# Nanobody design against a RusA-like resolvase

This site on a RusA-like resolvase posed a mixed chemical problem: an exposed strand offered backbone hydrogen bonds, while a neighbouring helix and proline-containing loops presented largely nonpolar surfaces. All structures and binding effects were computed, not measured.

Target sequence: MTATIVLPYARPPLTPNQRPDRHTKARLTREIRHTAHLLAKSAKLAPLGESAIVATCTWFVPDRRKRDVGSLTLTAKAAIDGLVDAGILAADDWTVVTEERYRIRLDPQHPRIELTLEETP

Starting nanobody: EVQLVESGGGLVQPGGSLRLSCAASGFTFNYAWMSWVRQAPGKGLEWIGRINAFGTTDYNPSLKSLVTISRDNSKNTLYLQMNSLRAEDTATYYCATILSVVVDGEPGDYWGQGTTVTVSS

Numbering is sequential along each chain, not by antibody convention. Residues belong to the nanobody unless marked as the target's.

## Round 1: A53M, L99P, D104R

A53 grazed target P8, L99 grazed target V6, and D104 touched target M1 and hydrogen-bonded to target T2. Compared with the starting sequence, the variant was predicted to bind far better, and it became the working design.

M53 packed against target P8, R104 retained the backbone bond to target T2, and P99 still made little contact. Methionine may have covered more nonpolar surface while proline stiffened CDR3, but neither was tested alone.

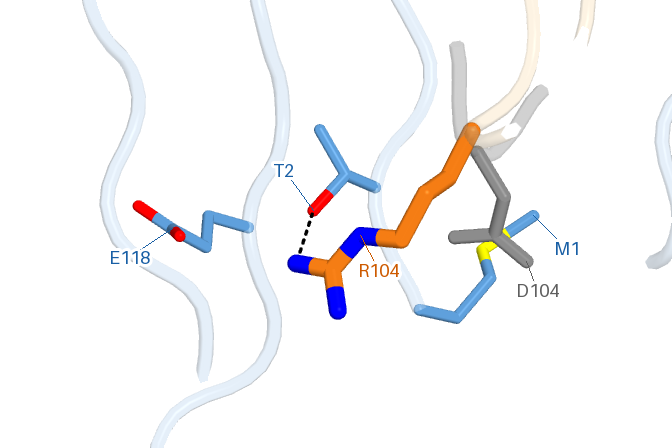
D104R near target M1, T2 and E118, with the old side chain gray, the new one orange and target residues blue. Each close-up shows one of several predicted models, with close polar atoms joined by dashes; the description keeps to bonds found in a majority of the models.

## Round 2: Y31H, S35L, V103L, R104N

Y31 touched target L39 and S42, R104 bonded to target T2, and S35 and V103 made glancing contacts. The model expected binding to hold, and the working design stayed.

H31 met target L38 and L39, L35 reached target H110, L103 touched target A3 and L45, and N104 kept the backbone bond. The added packing brought no evident net benefit.

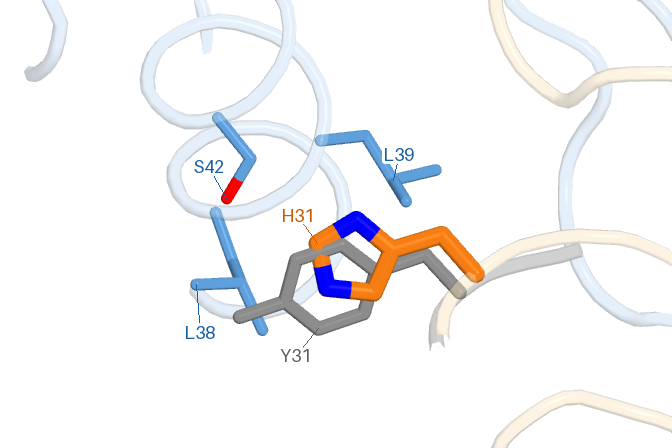
Y31H beside target L38, L39 and S42.

## Round 3: W33Y, P99M, S100E, V102N

W33 hydrogen-bonded to the target L7 backbone and covered target P8 and Y9. P99 grazed target V6, while S100 and V102 paired with the backbone of target V6 and T4. Predicted affinity was far lower than the working design's.

The variant could not be placed reliably. Losing the broad indole or putting charge beside the strand may have hurt.

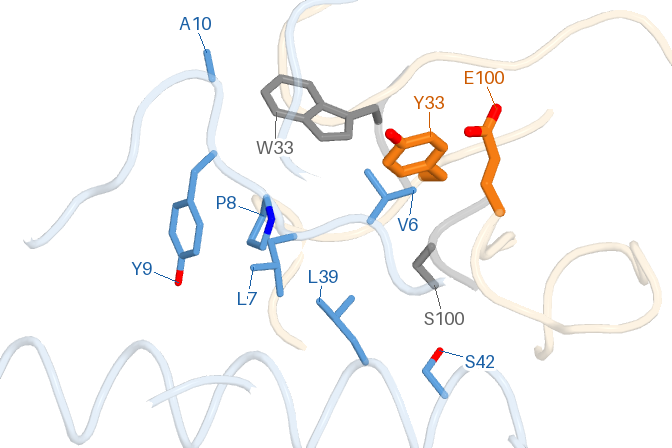
W33Y and S100E with target V6, L7, P8 and Y9.

## Round 4: N52V, S100F, R104H

N52, S100 and R104 hydrogen-bonded to target P8, V6 and T2, respectively. The modelled interface was far worse than the working design's.

No dependable structure emerged. Valine lacks asparagine's hydrogen-bonding amide, and phenylalanine may have crowded the paired strands.

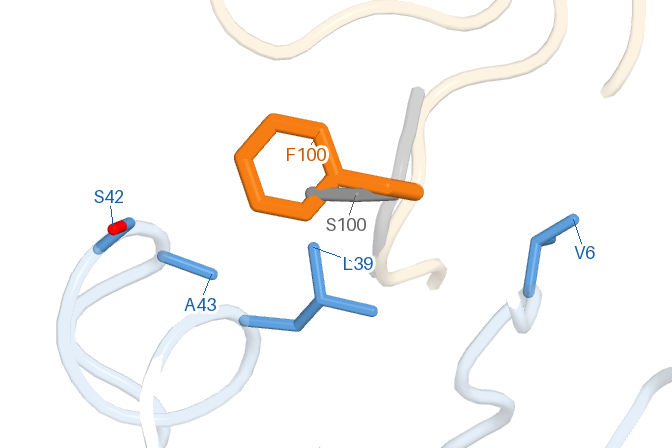
S100F near target V6, L39, S42 and A43.

## Round 5: R50Y, I98S, S100M, V103H

R50 bonded to the target P111 backbone, and I98 touched target V6, H110 and R112. S100 paired with the target strand, which V103 only brushed. Against the working design, the prediction was far worse.

The new contacts were unresolved. Loss of arginine's bond and isoleucine's packing were plausible causes.

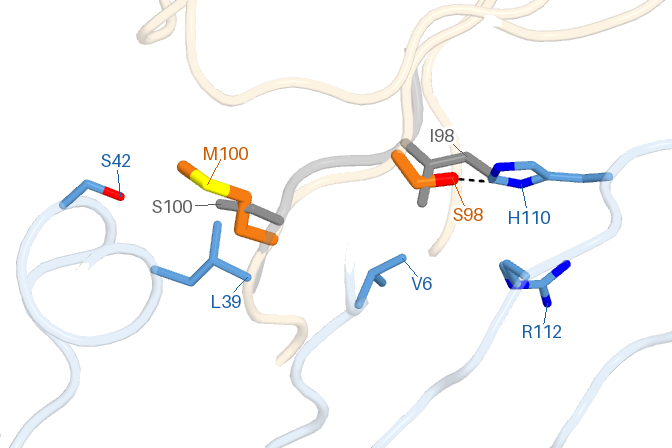
S100M and I98S with target V6, L39, H110 and R112.

## Round 6: W33M, R50Y, S100T, V102H

W33 and R50 bonded to target L7 and P111, while S100 and V102 paired with the target strand. The model expected binding to fall far below that of the working design.

T100 and H102 preserved the pairing. M33 and Y50 packed around target Y9 and A10, but the bonds to target L7 and P111 disappeared, and F54 left target P8. Strand pairing and fresh contacts, including a salt bridge from D58 to target R11, apparently could not compensate.

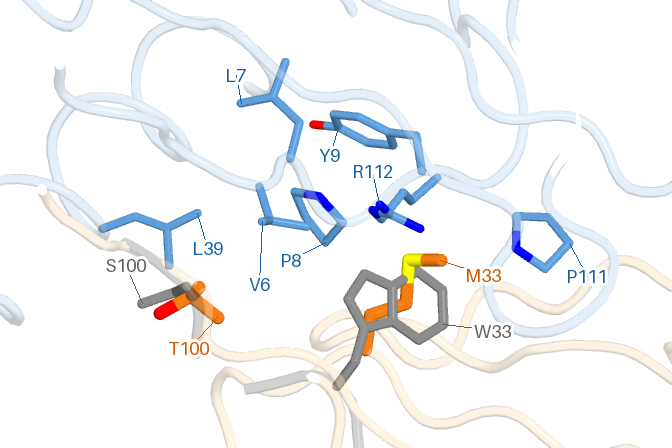
W33M and S100T near target V6, L7, P8, Y9 and L39.

## Round 7: N52I, I98Q, S100V

N52 bonded to target P8, while I98 and S100 both engaged target V6. The variant's computed affinity was much lower than the working design's.

Its placement was uncertain. Swapping a hydrogen-bonding side chain for hydrocarbon at 52, and the reverse at 98, may have mismatched both sites.

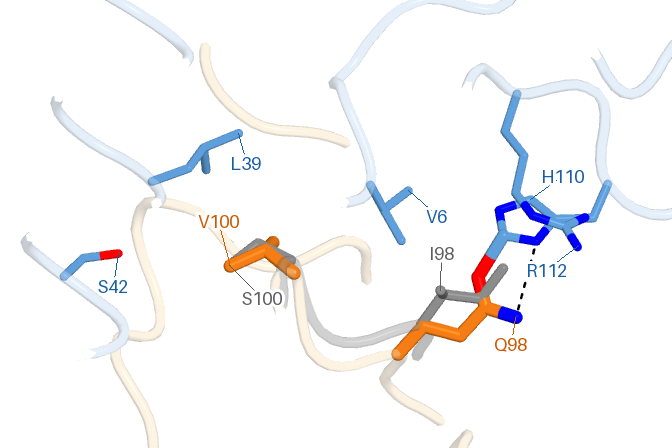
S100V and I98Q among target V6, L39, H110 and R112.

## Round 8: R50V, I98Y, S100Q

R50 and I98 contacted the target's H110 to R112 stretch, and S100 paired with target V6. The interface was predicted to be much poorer than the working design's.

No clear binding geometry resulted. Valine probably could not match arginine's reach, and the other two replacements may have been too bulky.

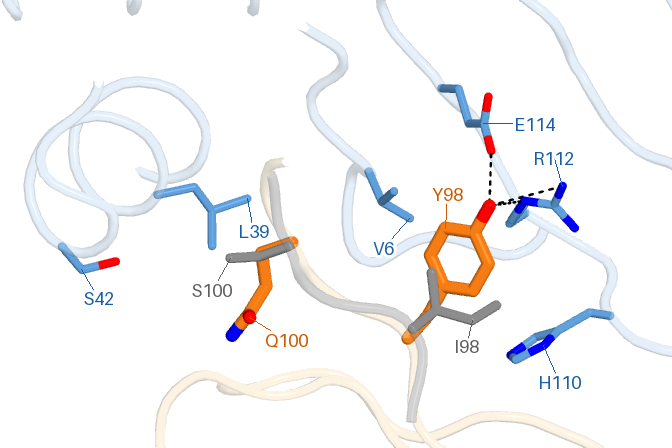
I98Y and S100Q near target V6, H110, R112 and E114.

## Round 9: W33F, I98R, P99R

W33 bonded to target L7, I98 touched target V6, H110 and R112, and P99 grazed target V6. Relative to the working design, predicted binding was far worse.

F33 packed against target V6, L7 and P8 but lacked the indole's hydrogen-bond donor. R98 lay near target R112, suggesting charge repulsion, while R99 made little contact.

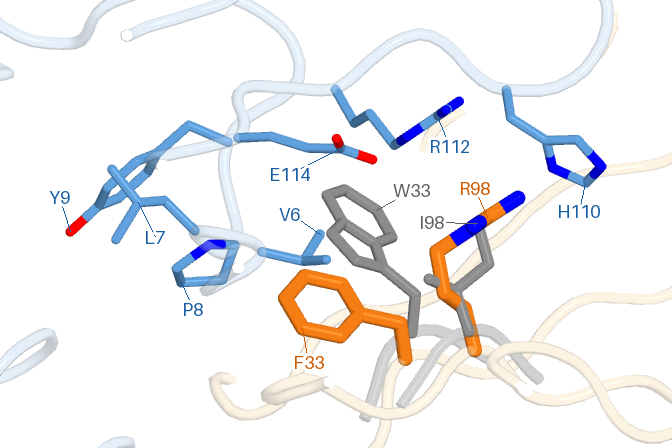
W33F and I98R with target V6, L7, P8 and R112.

## Round 10: W33F, M53I, S100V

W33 and M53 rested against target P8, and S100 paired with target V6. The model expected binding to drop sharply from the working design's level.

Without a reliable structure the cause remained open, although this variant, like rounds 3, 6 and 9, had lost the indole.

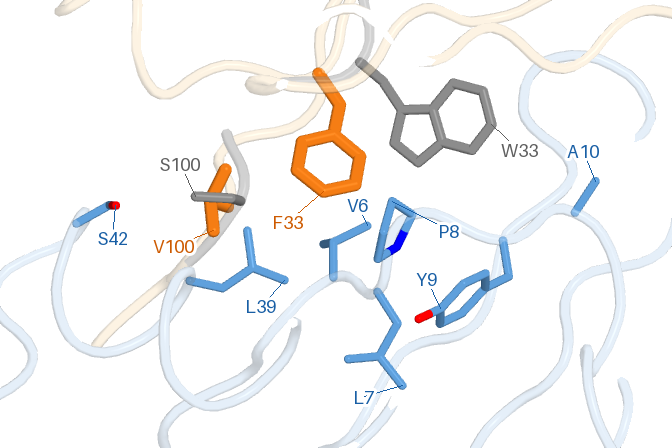
W33F and S100V beside target V6, P8, Y9 and L39.

## Round 11: Y31L, N52Y, V103W, R104H

Y31 lay against the target helix, N52 and R104 bonded to target P8 and T2, and V103 brushed target T2, A3 and L45. Predicted affinity came out far below the working design's.

The contacts could not be established. Large aromatics at 52 and 103 may have obstructed the approach.

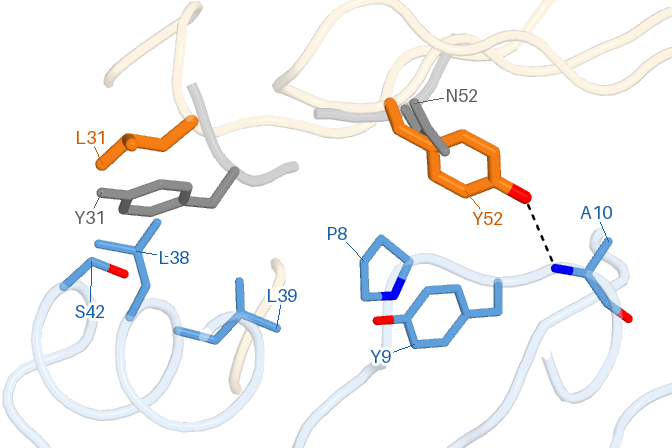
N52Y and Y31L near target P8, L38, L39 and S42.

## Round 12: N30S, D58E, I98L, R104N

N30 and D58 had no consistent contacts, I98 touched target V6, H110 and R112, and R104 bonded to target T2. The computed interface was better, and this variant became the working design.

L98 packed only against target V6, N104 kept the backbone bond, E58 grazed target A10, and S30 remained free. P107 regained contact with target T4 and V6. Leucine's different branching may have helped CDR3 settle.

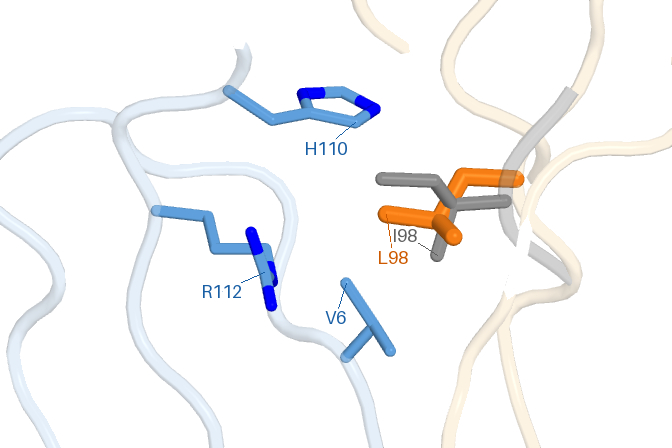
I98L with target V6, H110 and R112.

## Round 13: L98S, G105S, P107Y

L98 touched target V6, G105 grazed target T4, and P107 covered target T4, V6 and E114. Compared with the new working design, the prediction was far worse.

No trustworthy complex emerged. Serine probably sacrificed nonpolar packing at 98, and replacing glycine and proline may have reshaped the loop.

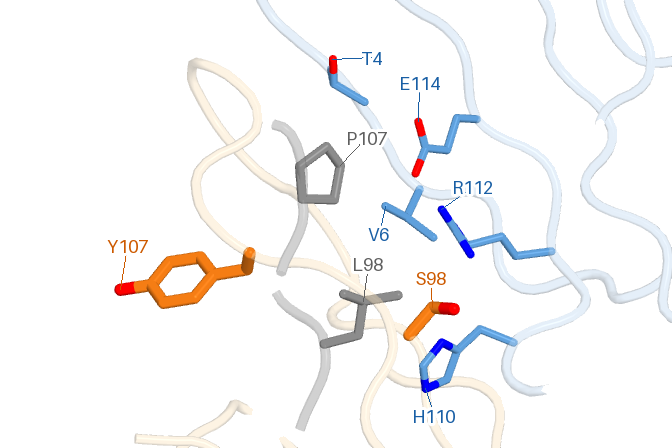
P107Y and L98S near target T4, V6 and E114.

## Round 14: S30N, E58D, N104D

S30 had no stable partner, E58 grazed target A10, and N104 bonded to target T2. The model expected binding to remain about level, and the working design was kept.

N30 and D58 made no lasting contact, while D104 preserved the bonds and touched target M1. These reversions suggested that I98L had supplied round 12's gain, though removing R104 could also have contributed.

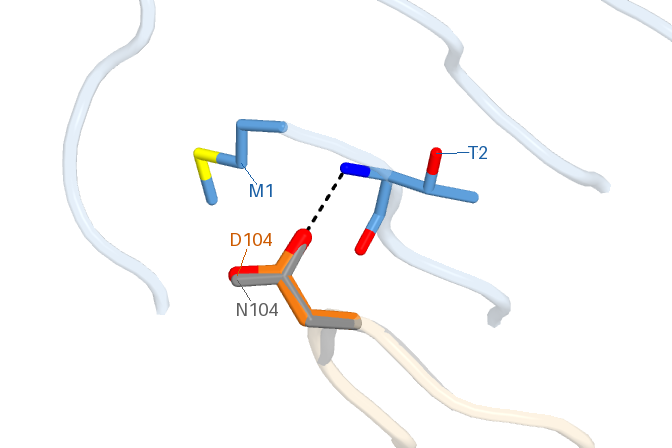
N104D beside target M1 and T2.

## Round 15: F54R, P99L, N104V

F54 rested against target P8, P99 grazed target V6, and N104 bonded to target T2. Modelled affinity was far lower than the working design's.

The binding geometry was uncertain. Losing aromatic packing at 54 or proline's rigidity at 99 could have been responsible.

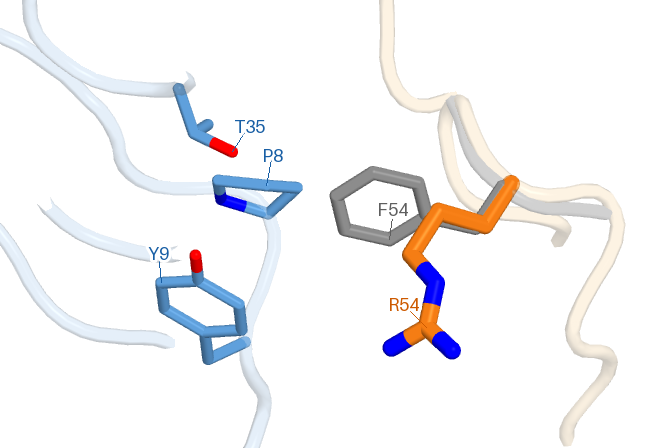
F54R near target P8, Y9 and T35, with the variant laid onto the earlier design's pose.

## The resulting design: N30S, A53M, D58E, I98L, L99P, D104N

The round 12 design was best overall and was predicted to bind far better than the start, with moderate confidence in its modelled interface.

Final nanobody: EVQLVESGGGLVQPGGSLRLSCAASGFTFSYAWMSWVRQAPGKGLEWIGRINMFGTTEYNPSLKSLVTISRDNSKNTLYLQMNSLRAEDTATYYCATLPSVVVNGEPGDYWGQGTTVTVSS

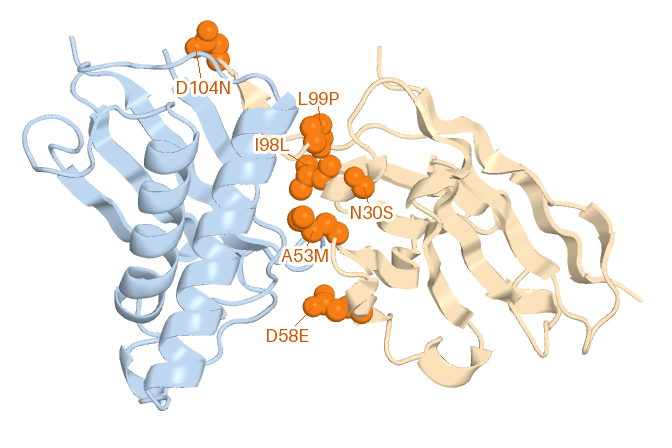
The final complex, with the target pale blue, the nanobody pale orange and side chains differing from the start as orange spheres.

The predictions favored backbone pairing of S100, V102 and N104 with target V6, T4 and T2, flanked by nonpolar L98, V101 and P107, and perhaps stiffened by P99. Position 104 accepted asparagine or aspartate. W33, M53 and F54 supplied hydrophobic cover for target P8, and Y31 lay along the target helix. W33, R50 and N52 offered hydrogen bonds to the target's loop backbone.

They disfavored variants that removed those donors, put polar or positively charged residues at 98, or enlarged S100. Each such change came with other mutations, so the individual penalties remained inferences.